# Minibinder mutations at the surface of a phosphotyrosine phosphatase

The binder covers a loop-rich surface on a phosphotyrosine protein phosphatase I domain-containing protein from Acalyptratae. One target loop presents a tryptophan among charged and polar residues, another presents a tyrosine and a phenylalanine, and a neighboring helix adds an arginine and a histidine.

Target sequence: MKILFVCLGNTCRSPMAESVMEHLIQKHQLHDWHTDSAGLRDWNVGREPQGRAQHLLQQHGLKSRHLSRLITSQDFYDFDYILGMDSENLKELQQMANSLRPQPHCKILLLGSFLERKEDEIIPDPYFSQGMGGFHSAYLQINESCEAFVKKHRDDNNGS

Starting 63-residue minibinder: MKKYTPEEVEARFKERIRAYDALEDKYLANGLDDTEEYKRKHKALIEQFADLKKQAKGYGLKL

Predicted starting complex, target first:
């Protein structure tokens, strides 16, 4: 299973999701699973996650050494899942995939779509909000969504 | 508000990203969540972002 998390700048939501998923991969000994993250804008290419994201990860015993990168056309062929955070991420990802030939087979979805609660499907961009509150809310949504993703796909593997 | 060229809008937006990250890192490190200085600086940066986004939209640039 290869999973790419995507947000706008690749310094806030998507590196947090990558770190949470990496933790779950290790915890559940999912040896064939791989995760990464990428962005839709070049603002932060080569930079580490934003300080508020790093601080929040550290509070949960996690860290990220990810350096921001742009999503590439090759990513649509290398990953089984490409997971956006909000509707604008999803729209741009689908537009990129639709322009590619041969047509990629990756599944392009919202990370929050793995939750049963539809009202939590969108993980809002916390970047311009003041302080830690938006980051804390995004982390909780990301963590619960990543757990739901793993549960769904581990149960499917057990059925083979 | 000064009207920028498309190239200036993009360059200034990236520069504002750096200033915003530096302000937020300083706040986090020092616990200065309610100071009027921080609130004033944060508001000024948000207004600058809004202006740059408005100008970018006029050029068809995605920010």
């Amino acid at each position: 299973m290869k999973i790419l998390f995507v947000c706008l700048g690749n310094t806030c939501r998507s590196p947090m999701a990558e770190s949470v998923m990496e933790h779950l991969i290790q915890k559940h000994q999912l040896h064939d699973w791989h995760t990464d993250s990428a962005g839709l804008r070049d603002w932060n290419v080569g930079r580490e996650p934003q300080g508020r994201a790093q601080h929040l990860l550290q509070q949960h015993g996690l860290k990220s050494r990810h350096l921001s990168r742009l999503i590439t056309s090759q990513d649509f062929y290398d990953f089984d899942y490409i997971l956006g955070m909000d509707s604008e991420n999803l729209k741009e990802l689908q537009q990129m995939a639709n322009s590619l030939r041969p047509q990629p087979h990756c599944k392009i979805l919202l990370l929050g779509s793995f939750l049963e609660r539809k009202e939590d499907e969108i993980i809002p961009d916390p970047y311009f909000s003041q302080g830690m509150g938006g980051f804390h809310s995004a982390y909780l949504q990301i963590n619960e969504s990543c757990e739901a993703f793993v549960k769904k796909h581990r149960d499917d593997n057990n059925g083979s | 508000m000064k009207k920028y060229t498309p190239e200036e809008v993009e360059a200034r937006f990236k520069e504002r990203i750096r200033a915003y990250d530096a302000l937020e890192d300083k706040y986090l490190a020092n616990g200065l969540d309610d100071t009027e200085e921080y609130k004033r600086k944060h508001k000024a940066l948000i207004e600058q972002f809004a202006d740059l986004k408005k100008q970018a939209k006029g050029y068809g640039l995605k920010l």

All structures and binding outcomes here are computed predictions, not measurements. Target residues are labeled as such, and all others belong to the binder. Each trial modifies the current lead, initially the starting design.

## The polar patch and aromatic loop

Trial 1 tests R18Q in helix 1. R18 hydrogen-bonds to target N44 and the target W43 backbone, and lies against target R47 despite their like charges. In predicted binding, R18Q makes the binder inferior to the current lead. Q18 only grazes target R47, suggesting that the lost hydrogen bonds outweigh any relief from repulsion.

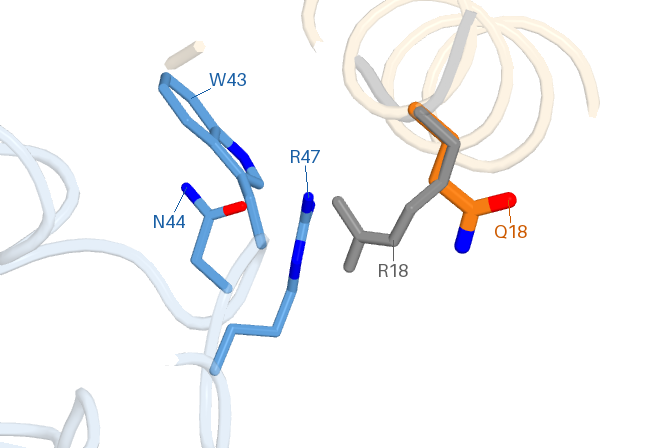
R18Q near target W43, N44 and R47, with the old side chain gray, the new one orange and target residues blue. Only one of the repeated predictions is pictured each time, with dashes for its possible hydrogen bonds; the discussion ignores those that don't recur across predictions.

Trial 2 pairs L28V in helix 1 with H42R in helix 2. L28 contacts target R52, H55 and M132, while H42 meets target Q130. Binding is expected to stay about level, and neither mutation is kept. V28 loses target H55, and R42 bonds to the target F128 backbone as Y20 releases target backbone bonds, so gains and losses may cancel.

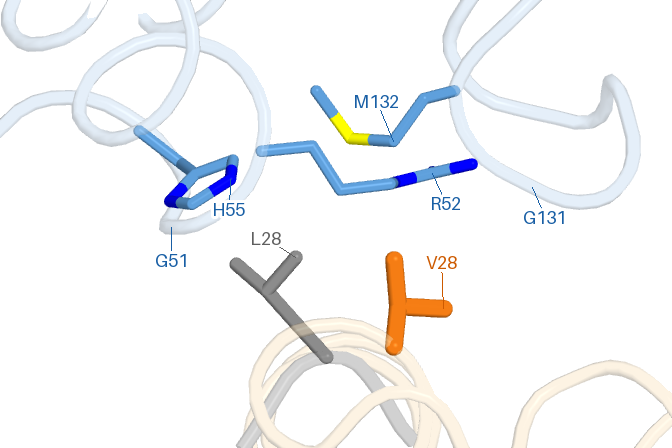
L28V beside target R52, H55 and M132.

Trial 3 introduces Y20H in helix 1. Y20 rests against target Y127 and F128 and hydrogen-bonds to their loop's backbone. Affinity is estimated to be higher, and this variant becomes the current lead. H20 contacts and hydrogen-bonds to target Y127 alone, a smaller footprint that does not explain the gain.

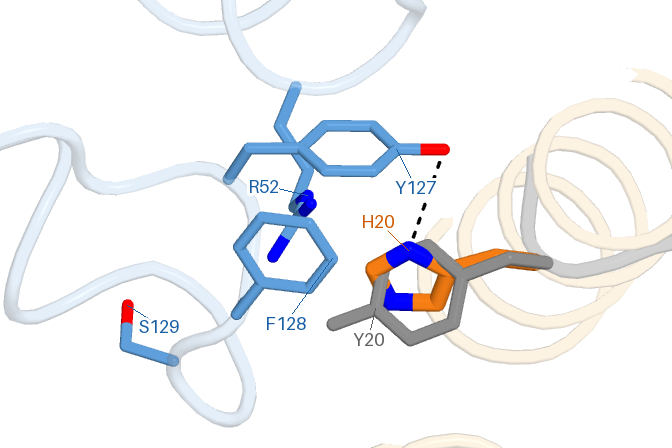
Y20H beside target Y127, F128 and S129.

Trial 4 combines F49A and K53F, at helix 2 positions that both touch target F128. In silico, the pair should lower affinity sharply. Both still meet target F128, and F53 also reaches target W43, which K14 no longer touches. Alanine probably covers the target ring poorly, although neither mutation is isolated.

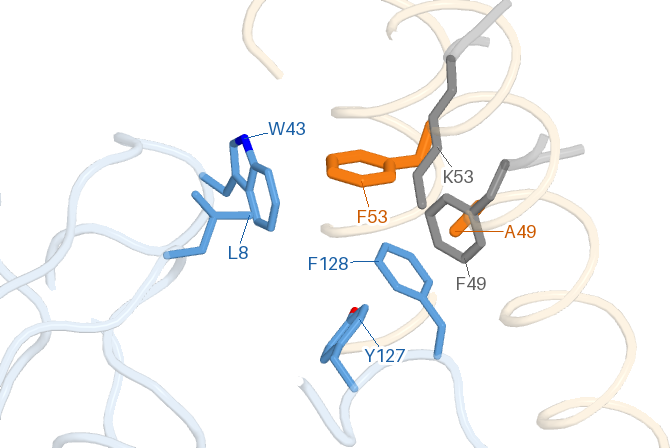
F49A and K53F near target W43, Y127 and F128.

Trial 5 applies R18Q to the H20 lead, where R18 still bonds to target W43 and N44. Its predicted effect is to reduce binding. Those bonds again disappear, and a new salt bridge from D21 to target R47 apparently cannot replace them.

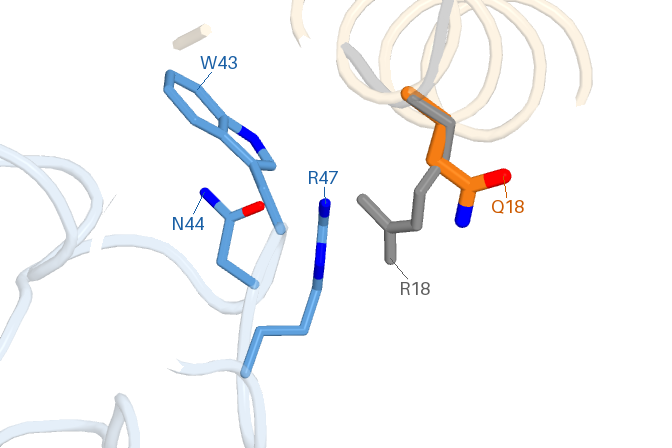
R18Q beside target W43, N44 and R47.

Trial 6 couples R18Q, at the same polar patch, with D21E, replacing a helix 1 aspartate bonded to target Y127. As modeled, the pair appears to impair binding severely. Q18 bonds only to the target W43 backbone, while E21 keeps its hydrogen bond, touches target N44 and pairs with target R47. K14 loses a salt bridge to target D42, and packing on target R52 and H55 thins, so the cost may be spread across the interface.

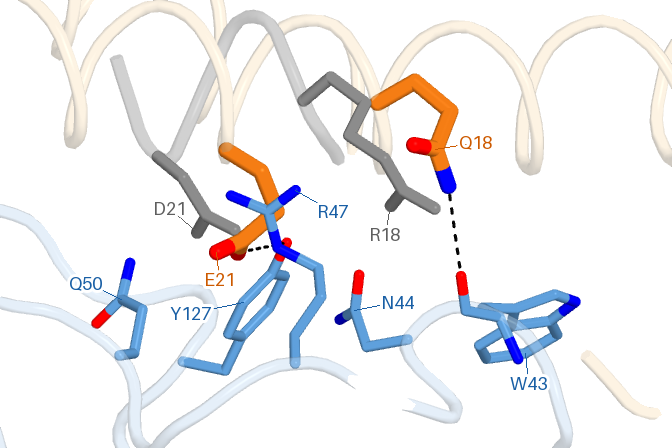
R18Q and D21E among target W43, N44, R47 and Y127.

## The target helix and neighboring rings

Trial 7 makes K14R and E24H in helix 1. K14 pairs with target D42 and touches target W43, while E24 forms a salt bridge with target R52. In predicted binding, this variant is superior, and it becomes the current lead. R14 preserves the lysine's contacts, H24 lies against target R52 with a hydrogen bond, and L28 gains target G51. The flat guanidinium and imidazole groups may pack more favorably, but their contributions cannot be separated.

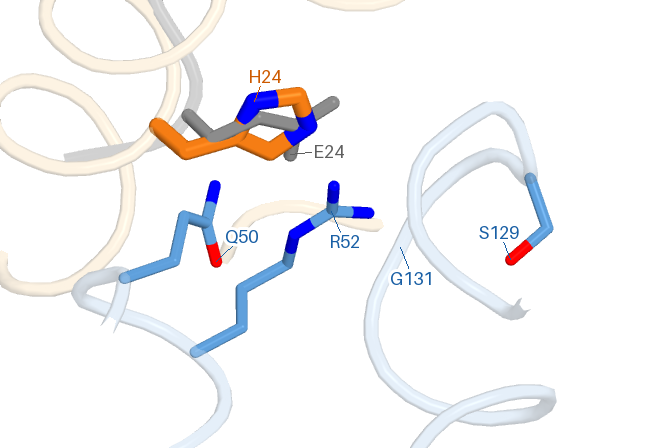
E24H near target Q50, R52 and S129.

Trial 8 tests D25N, at a helix 1 position that only brushes target G51. Binding is expected to remain about level, and D25 stays. N25 is equally peripheral, suggesting that charge here matters little.

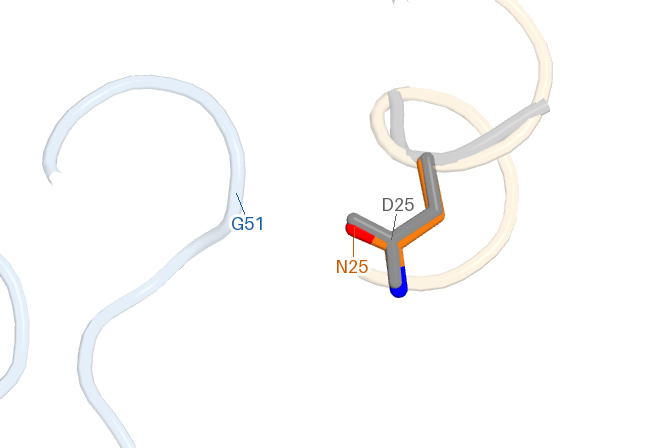
D25N beside target G51.

Trial 9 changes that peripheral aspartate with D25L, and a partner of target F128 with F49L. Affinity is estimated to be far lower. L25 makes no stable contact. L49 still touches target F128, but K53 leaves that ring and L28 loses target G51 and H55. Together with trial 4, this suggests a need for aromatic bulk at position 49, though D25L may contribute.

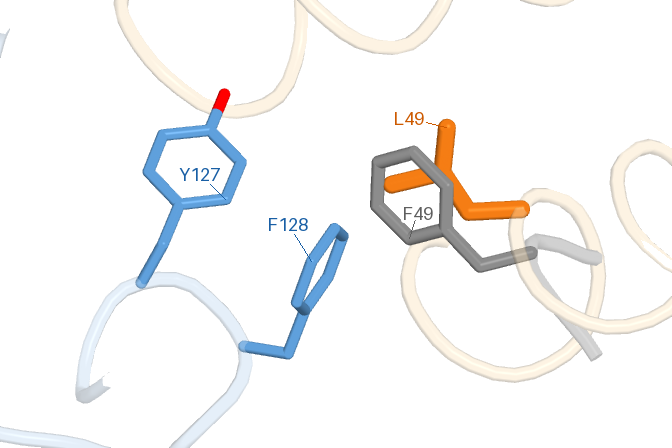
F49L beside target Y127 and F128.

Trial 10 combines R16L and H20Y in helix 1. R16 has no lasting target contact, and H20 engages target Y127. In silico, the pair should raise affinity, and both mutations are carried forward. Y20 recovers packing on target F128 and backbone bonds to target Y127, F128 and S129, while L16 stays off the interface. Because histidine is favored in trial 3, the gain may reflect altered neighbors or an indirect effect of L16.

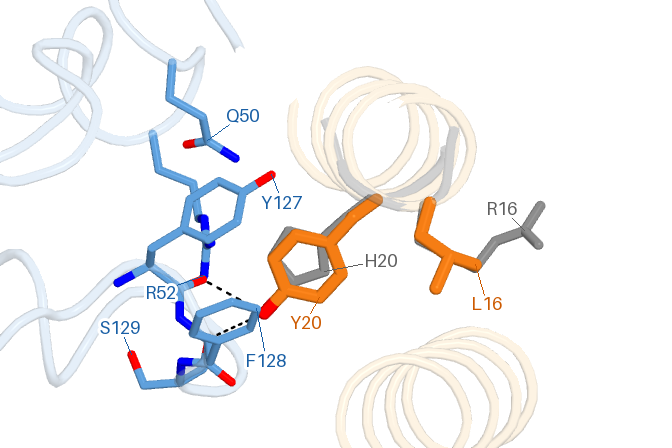
H20Y and R16L, shown with target Y127, F128 and S129.

## The binder's loops and adjoining helices

Trial 11 pairs H24Q with K62P. H24 bonds to target R52, and loop residue K62 forms a salt bridge with target E92 near target R41. The predicted effect is to reduce binding. Q24 still touches target R52 but bonds instead to the target S129 backbone, and P62 disengages. Losing either original polar interaction could be responsible.

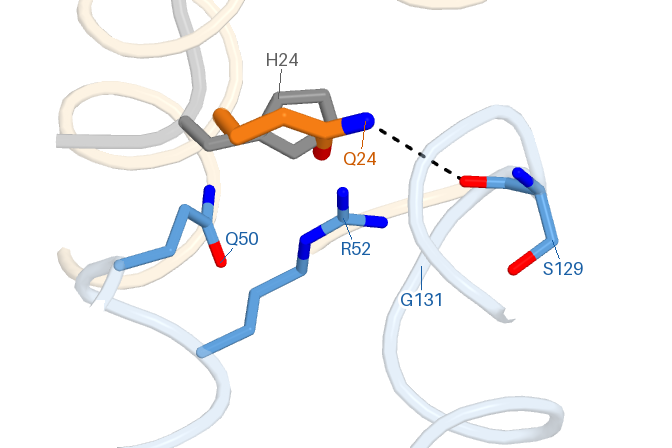
H24Q near target Q50, R52 and S129.

Trial 12 uses Y20F to remove the hydroxyl facing the target backbone, and L32Y to replace a loop leucine resting on target H55 and M132. As modeled, the pair appears to impair binding. F20 retains ring packing without the hydrogen bonds, and Y32 shifts to target G131. Either the missing hydroxyl or the lost leucine packing may account for the decline.

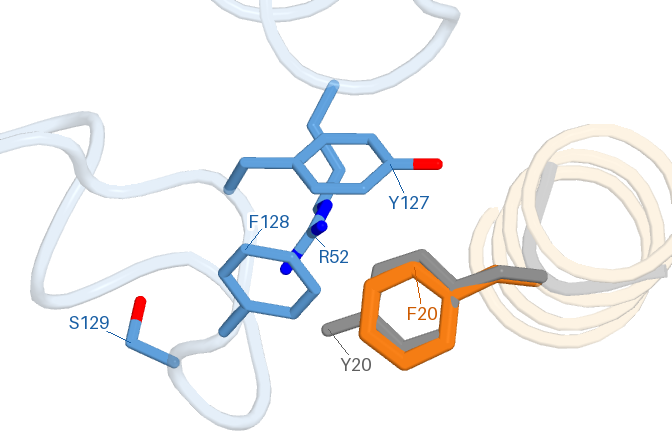
Y20F beside target Y127, F128 and S129.

Trial 13 makes K39Y in helix 2 and L63E at the C-terminus. K39 skims target Q130, as L63 does target R41 and W43. In predicted binding, the variant is inferior to the current lead. Y39 settles against target Q130 and E63 against target W43, which R14 no longer touches. A carboxylate may be a poorer neighbor for that ring than arginine.

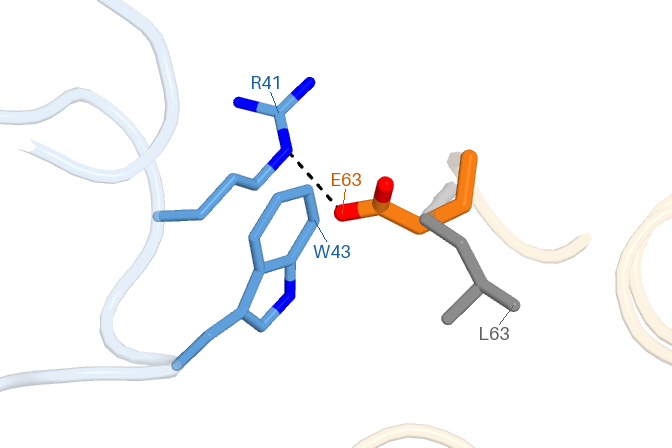
L63E beside target R41 and W43.

Trial 14 combines L32R and H42R. L32 covers target H55 and M132, while H42 touches target Q130 and bonds to the target F128 backbone. Binding is expected to stay about level, and the current lead stands. R42 reproduces the histidine's contacts. R32 loses target M132, perhaps offset by new contacts from D34 and K39 to target Q130.

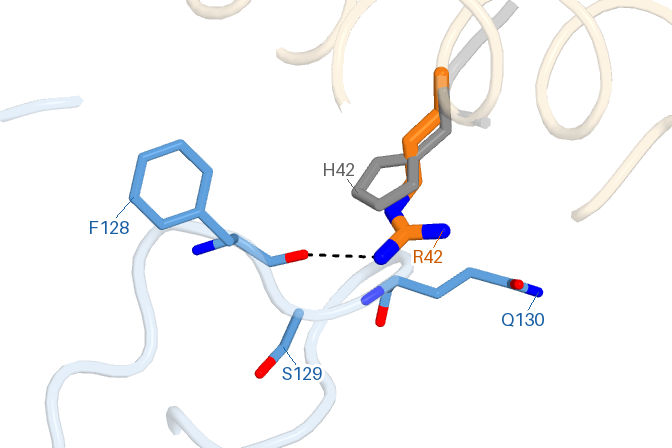
H42R near target F128, S129 and Q130.

## The contact face of helix 1

Trial 15 tests L28T, where leucine lies against target G51, R52 and H55. Affinity is estimated to be lower. T28 trades target G51 for target M132, while Y27 and L32 lose their packing on the target. Since similarly sized valine is tolerated alongside H42R, threonine's polarity may matter more than its size.

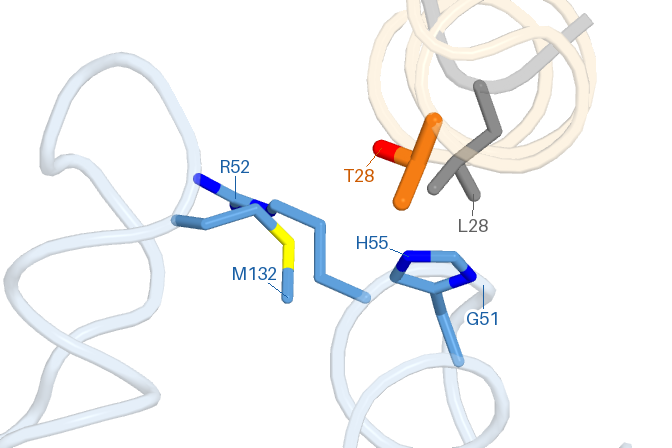
L28T among target G51, R52, H55 and M132.

Trial 16 makes R14I and R18N. R14 engages target D42 and W43, and R18 spans target W43, N44 and R47. In silico, the pair should leave affinity about unchanged, and it is not kept. I14 retains only target W43, N18 hydrogen-bonds to target R47, and D21 gains a salt bridge to that same residue. These interactions may compensate for those lost with the arginines.

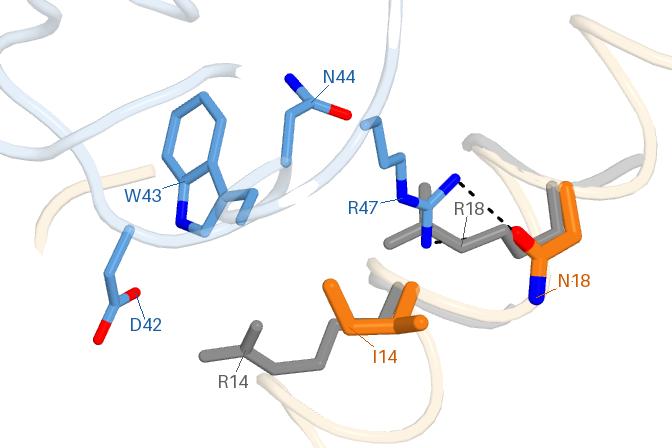
R14I and R18N near target D42, W43, N44 and R47.

## The whole interface

The best design is the trial 10 variant, predicted to bind far better than the start. It carries K14R, R16L and E24H, with the original Y20 restored.

Final sequence: MKKYTPEEVEARFRELIRAYDALHDKYLANGLDDTEEYKRKHKALIEQFADLKKQAKGYGLKL

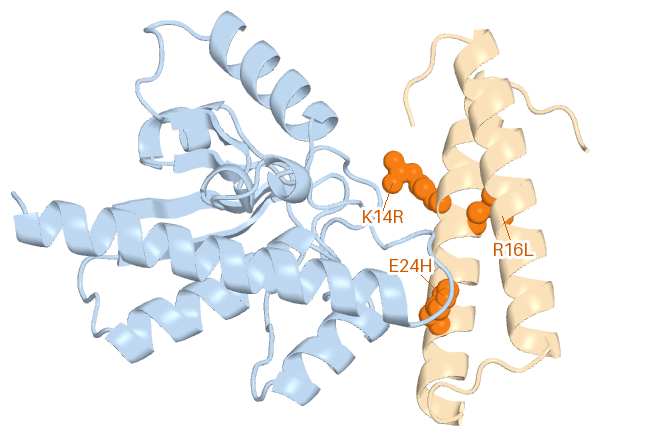
The final complex, with the target pale blue, the binder pale orange and the K14R, R16L and E24H side chains as orange spheres.

The predictions favor a binder whose first helix spans both ring-bearing target loops and the target helix. F13, R14 and I17 cover target W43, with R14 also pairing with target D42. Position 18 suits a hydrogen-bonding side chain: arginine is preferred to glutamine, while asparagine is tolerated alongside I14. D21 bonds to target Q50 and Y127. Position 20 suits a ring that can hydrogen-bond, tyrosine or histidine depending on context, and H24, adopted together with R14, offers similar chemistry to target R52.

Nonpolar L28 and L32 cover the area around target H55, I46 and F49 cover target F128, and Y38 and H42 bond to the nearby target backbone. The predictions argue against Q18 and T28 and, less directly because these come in pairs, against smaller residues at 49, a longer acid at 21, loss of the Y20 hydroxyl or the K62 salt bridge, and an acidic residue at 63 beside target W43.